# Design review: a nanobody against a putative bacterial DNA-binding protein

The starting design is a 114-residue nanobody that sits on a largely helical surface of its target, a putative DNA-binding protein from bacteria.

Target sequence: MMGKRILEDHDAWMRDDMQYREAYEALEPEFAVAEALVKARSEAGMTQADVAALLGVKQPAVARIEAGKNVSLKTLEKYAKALGRRIKIDLVHI

Starting design: QVQLVESGGGLVQVGGSLRLSCVVSGSSFDDSLVGWYRQAPGKRREMVADILSEDGTLYAGSVKGRFTISRDNAKKTSYLQMNNVKPEDTGVYYCRLVSDYIYWGQGTQVTVSS

Computed backbone of the complex, before any changes:
């Protein structure tokens, strides 16, 4: 029942707490992708130019990928592999 | 320390014009992607436009032909020229920088009145 209780608390806060709801709804998959990519690069101590060299592209292309808009799974995989990472995707309850 | 400061927001009449500015400090600006996003009350923050270089611009369909994004690398500033504004353009406009990390400004309110 712990998983249900956690979901019930989230659902109640989405319903009853406007500040919580507004903060949660501001999260977009685009922003989540962008933050994950840039965080991984930052943790590796790499610049956008470093990643560009690994991917065989120019630095502006990396900046565009890291914006997170319309990034394909294929592109995400190439980016992750360049940093020695794997992609893990979870679909969580609303 | 990186800071993004938006300015130029305010009240504008339908059909009018407004220019927003985003001044960036503490980060490499020249190779960054600068974006403008907006958020109306109760809605998700949505992309309005972004720019890598003068040739590397993208626009949301709802603003194409009405808004123009530009940048001045010497001033580390991006501009959003808003023309022929509509009531649906009302919201808080945020500047976003994608460089060594992702940064957001605090936003500037734009209110389109009839």
């Amino acid at each position: 029942m712990m998983g249900k209780r956690i979901l019930e608390d989230h659902d109640a806060w989405m319903r009853d707490d406007m500040q919580y709801r507004e903060a949660y709804e501001a999260l977009e998959p685009e922003f989540a992708v962008a933050e994950a990519l840039v965080k991984a690069r930052s943790e590796a101590g790499m610049t956008q130019a470093d990643v560009a060299a690994l991917l065989g592209v120019k630095q502006p292309a990396v900046a565009r990928i890291e914006a997170g808009k319309n990034v394909s799974l294929k592109t995400l995989e190439k980016y992750a592999k360049a940093l020695g990472r794997r992609i893990k995707i979870d679909l969580v309850h609303i | 320390q990186v800071q993004l400061v938006e300015s130029g927001g305010g009240l504008v009449q339908v059909g009018g014009s407004l220019r927003l500015s985003c001044v960036v400090s503490g980060s490499s600006f020249d190779d960054s992607l600068v974006g403008w996003y907006r958020q109306a009350p109760g809605k998700r923050r949505e992309m309005v436009a972004d720019i890598l270089s003068e040739d590397g611009t993208l626009y949301a369909g709802s603003v194409k032909g009405r808004f123009t994004i530009s940048r001045d690398n010497a001033k580390k500033t991006s501009y959003l020229q808003m023309n022929n504004v509509k009531p649906e353009d009302t919201g808080v406009y945020y500047c976003r920088l994608v460089s060594d990390y992702i940064y957001w400004g605090q936003g500037t309110q734009v209110t389109v009145s009839s």

All structures and binding changes here are computed, not measured. Numbering is sequential along each chain and follows no antibody scheme.

The binder's CDR2 gathers around target R64: D50 forms a salt bridge, G56 makes a backbone hydrogen bond, and L52 and L58 pack alongside. In CDR1, L33 rests on target A63, R64 and A67. CDR3 pairs R96 with target E30 and extends over target V38, R41 and E66, while framework residues Y37, R45 and W104 meet target F31. Each mutant is built on, and compared with, the best design so far, called the working design.

## L58P

The L58P mutant is predicted to associate less readily than the starting design and is dropped. The CDR2 leucine lies against target R64, whereas the mutant cannot be placed reliably. Proline may both remove that packing and strain the local backbone.

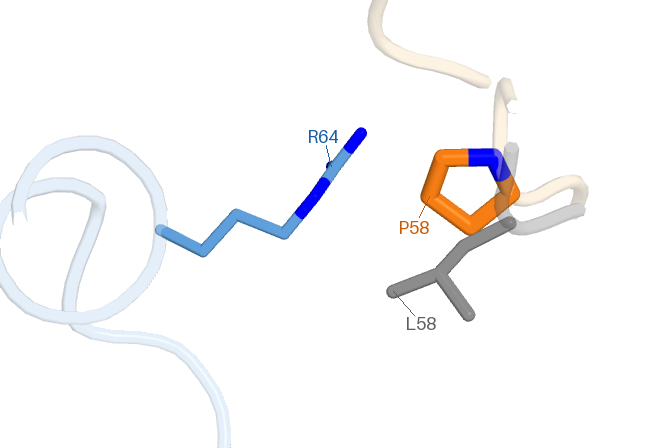
L58P beside target R64, with the old side chain gray, the new one orange and the target blue. These views use one predicted model apiece and draw its polar contacts as dashes; the text follows the consensus of the predictions, so the two can differ.

## L33Y and D50R

Together, L33Y and D50R are expected to weaken the complex greatly, and neither is kept. No dependable binding mode emerges. Arginine puts a positive charge where aspartate pairs with target R64, and tyrosine may crowd target A63 and A67, so either could be responsible.

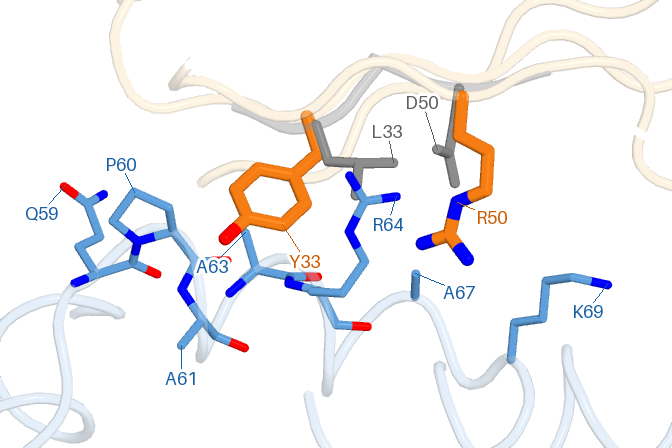
L33Y and D50R laid onto the working design's pose, near target A63, R64, A67 and K69.

## R96Y

The predicted effect of R96Y on binding is a large reduction, so arginine stays. It forms a salt bridge with target E30 and a hydrogen bond to the backbone of target A67. The mutant's placement is uncertain, plausibly because a rigid, neutral ring cannot reproduce arginine's charge and flexible reach.

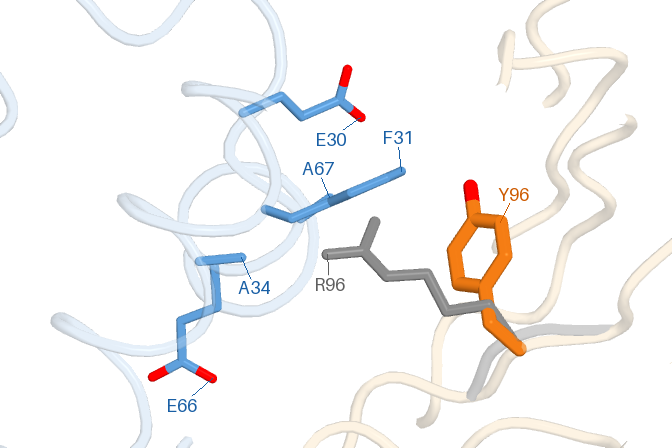
R96Y overlaid on the working design's pose, with target E30, F31, E66 and A67.

## L33S

With L33S, the model holds the target far more weakly, and leucine is retained. The mutant finds no clear seat. Serine is probably too small and polar to replace leucine's packing against target A63, R64 and A67.

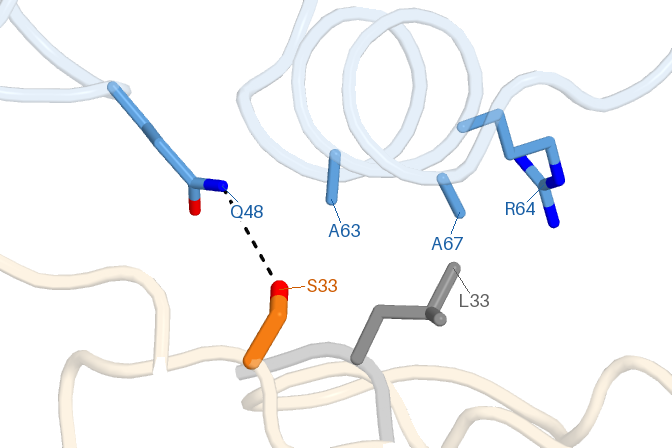
L33S with target Q48, A63, R64 and A67.

## L52N and I102S

When L52N and I102S are applied, predicted binding falls sharply, and the pair is discarded. Binder L52 covers target P60 and R64, while binder I102 covers target A34 and V38. Making both polar may cost too much packing, but the mutant's contacts are unresolved and the two effects cannot be separated.

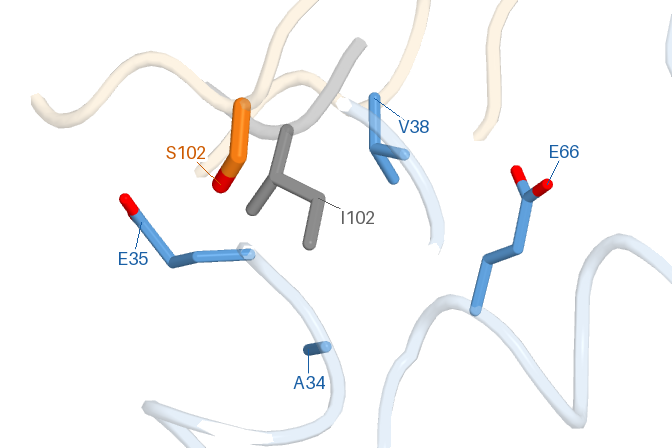
I102S with target A34, E35, V38 and E66.

## V98H and S99L

The mutant carrying V98H and S99L is predicted to associate far less readily and is set aside. Binder V98 lies against target E66, and the S99 backbone hydrogen-bonds to target R41 and Q48. Two larger side chains might displace this stretch of CDR3, though there is no trustworthy structure to confirm it.

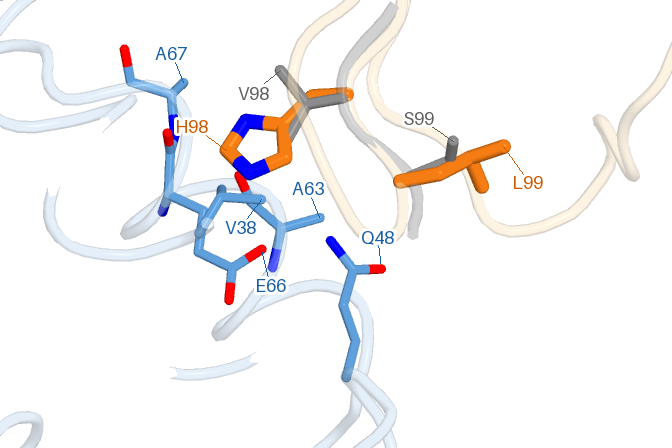
V98H and S99L laid onto the working design's pose, near target V38, Q48, E66 and A67.

## V98I

V98I is expected to strengthen the complex and enters the working design. Isoleucine keeps the contact with target E66 and also reaches target A67, suggesting that its extra carbon fills a small gap. The gain comes despite losses elsewhere: binder D31 leaves target Q59, binder L33 leaves target R64, and binder R96 loses its salt bridge to target E30.

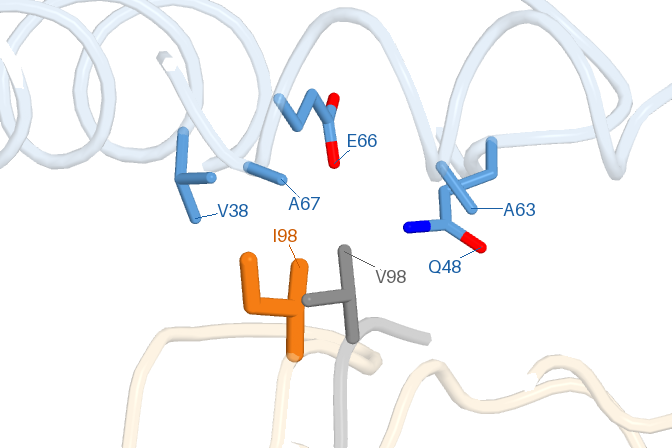
V98I with target V38, Q48, A63, E66 and A67.

## I102T

The computed effect of I102T is a large reduction in binding, and it is not adopted. Isoleucine lies along target A34, E35 and V38, while the mutant has no well-defined position. Threonine may give up that packing without gaining a compensating interaction.

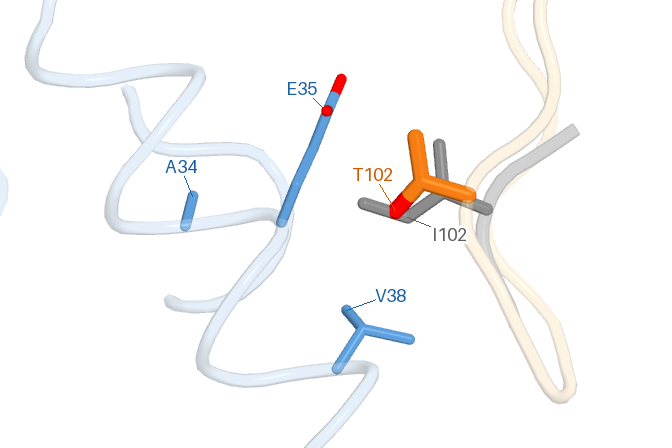
I102T with target A34, E35 and V38.

## G56S and S99E

With G56S and S99E, the target is predicted to be held more tightly, and both carry forward. Binder G56 by now only grazes target R64, whereas serine hydrogen-bonds to it through both backbone and side chain. Binder E99 preserves the backbone hydrogen bond to target R41, whose charge may also suit glutamate. Meanwhile, binder L52 gains target A63 and binder L33 loses target A67. The new bonds offer a plausible explanation, but neither substitution is tested alone.

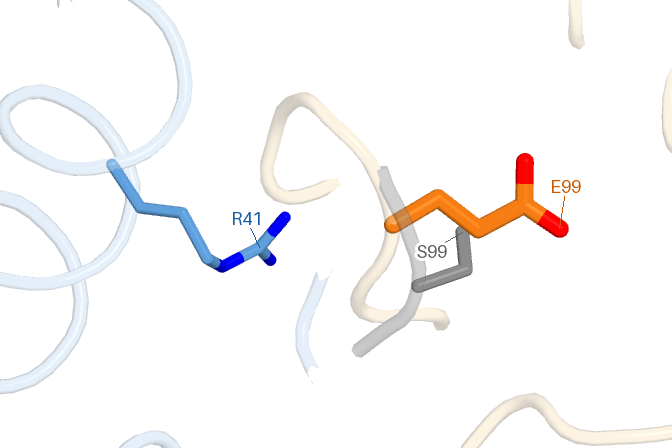
S99E beside target R41.

## Y59W

When Y59W is applied, modelled binding stays about flat, so tyrosine remains. Neither ring makes lasting contact with the target, which probably explains the indifference of this CDR2 position.

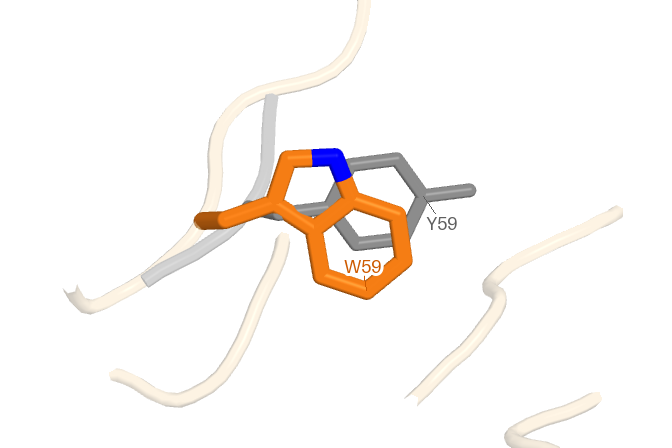
Y59W, with no target residue close enough to draw.

## Y101F

The Y101F mutant is predicted to associate about as readily as the working design, which stays unchanged. Tyrosine brushes target V38, and phenylalanine brushes target E35 and V38, while binder L33 regains target A67. The hydroxyl appears to contribute little.

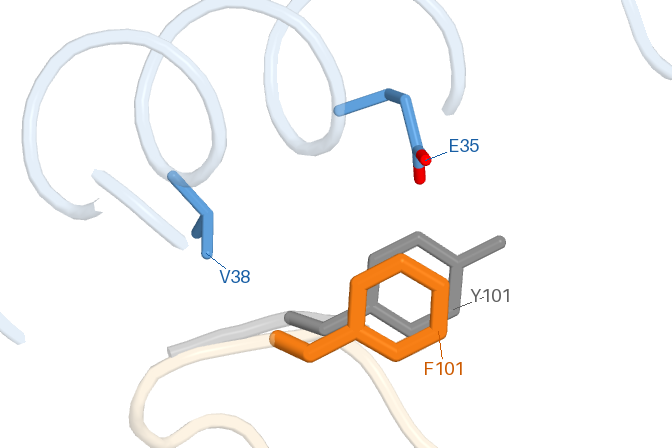
Y101F with target E35 and V38.

## D50N and E99P

D50N and E99P together are expected to weaken the complex severely, and both are dropped. Asparagine removes the charge that pairs with target R64. Proline constrains the backbone and removes its NH at the position that hydrogen-bonds to target R41. Either could explain why no reliable arrangement is found.

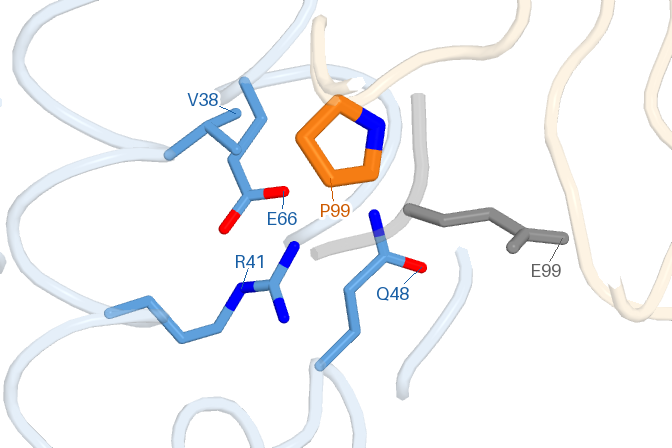
E99P overlaid on the working design's pose, with target V38, R41, Q48 and E66.

## T57Q and I98F

The predicted effect of T57Q with I98F is a steep loss of binding, so neither is kept. Binder T57 only skims target R64, whereas binder I98 fits against target E66 and A67. Phenylalanine may overfill that space, but the mutant's geometry is uncertain and glutamine could also contribute.

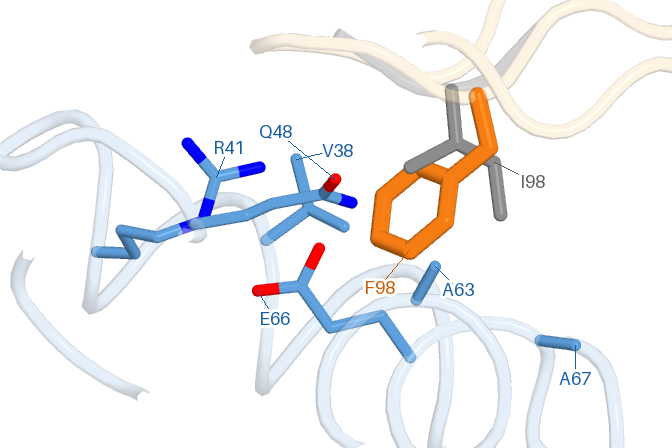
I98F laid onto the working design's pose, near target V38, Q48, E66 and A67.

## S56H and L58F

With S56H and L58F, the modelled hold on the target is far weaker, and the pair is rejected. Both original residues engage target R64, serine through hydrogen bonds and leucine through packing. Two rings may crowd the arginine, consistent with the lack of a convincing bound structure.

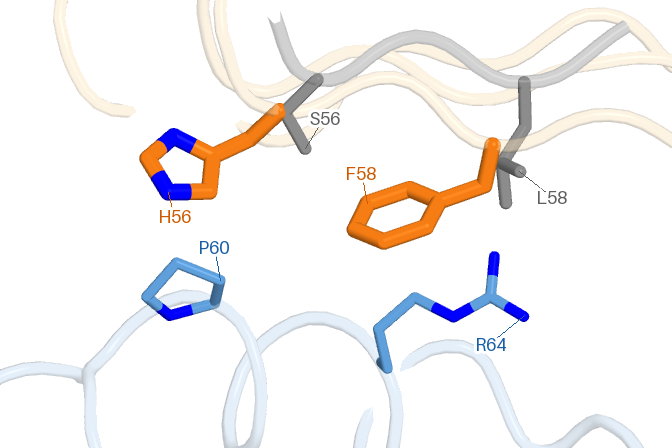
S56H and L58F with target P60 and R64.

## I102S

When I102S is applied alone, predicted binding goes up, and it joins the working design. Isoleucine's packing on target A34, E35 and V38 gives way to a hydrogen bond with E35, with the V38 contact preserved.

The whole binder also shifts. Its Y37 gains packing on target L27 and a hydrogen bond to the backbone of target A67, and its L33 returns to A67. In exchange, binder R44 loses its salt bridge to target E28, binder R45 leaves target F31, and binder R96 loses its bond to the A67 backbone.

Serine's small size may permit a repositioning that branched threonine does not. The earlier loss alongside L52N could reflect that partner, although the surrounding sequence differs in both comparisons.

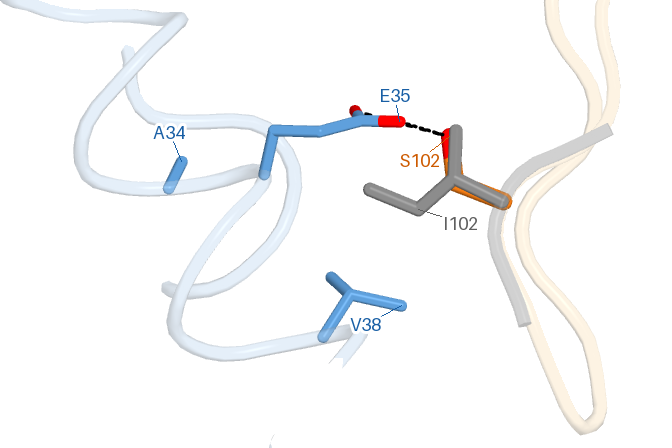
I102S with target A34, E35 and V38.

## D50E

The D50E mutant is predicted to associate far less readily, so aspartate stays. Glutamate keeps the charge, yet the binder cannot be positioned with confidence. The salt bridge to target R64 probably depends on aspartate's shorter reach.

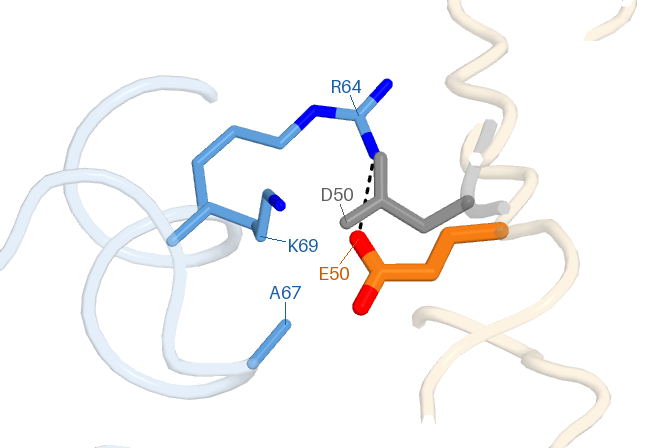
D50E with target R64, A67 and K69.

## Y59W on the S102 background

Here Y59W is expected to leave binding essentially unchanged, and it is not taken up. Tyrosine has no stable contact, and tryptophan's glancing approach to target K69 seems too slight to matter.

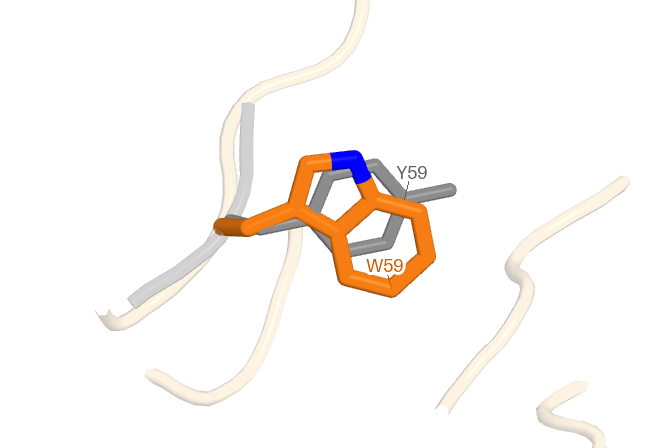
Y59W, with no target residue within drawing range.

## The design with G56S, V98I, S99E and I102S

The best design overall carries these four substitutions. It is predicted to bind far better than the start, with a confidently modelled interface.

Final sequence: QVQLVESGGGLVQVGGSLRLSCVVSGSSFDDSLVGWYRQAPGKRREMVADILSEDSTLYAGSVKGRFTISRDNAKKTSYLQMNNVKPEDTGVYYCRLIEDYSYWGQGTQVTVSS

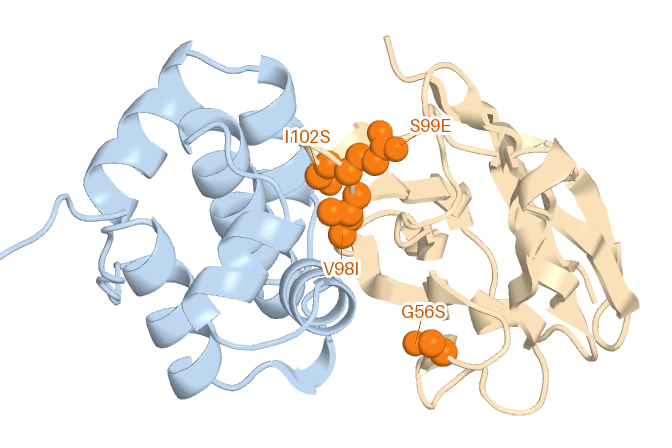
The final complex, with the target pale blue, the binder pale orange and the G56S, V98I, S99E and I102S side chains as orange spheres.

## What this target wants from a binder

The predictions favor a closely fitted CDR2 around target R64: aspartate at binder position 50 for the salt bridge, and a small hydrogen-bonding serine at 56, though its gain is seen only together with S99E. They favor keeping the neighboring binder leucines, with L33 on target A63 and A67, L52 on target P60 and A63, and L58 now on target K69.

In CDR3, they favor arginine at 96, which ends up paired with target E35, and a medium aliphatic side chain at 98, against target V38 and E66. Position 99 accepts glutamate and bonds to target R41 through its backbone. Serine at 102 suits target E35 in the shifted pose, where framework Y37 and W104 supply both aromatic packing and hydrogen bonds.

Aromatic swaps at binder positions 59 and 101 offer little. The predictions argue against serine at 33, glutamate at 50, proline at 58, tyrosine at 96 and threonine at 102. Rings at 56 or 98 and proline at 99 also look risky, although that evidence comes only from paired substitutions.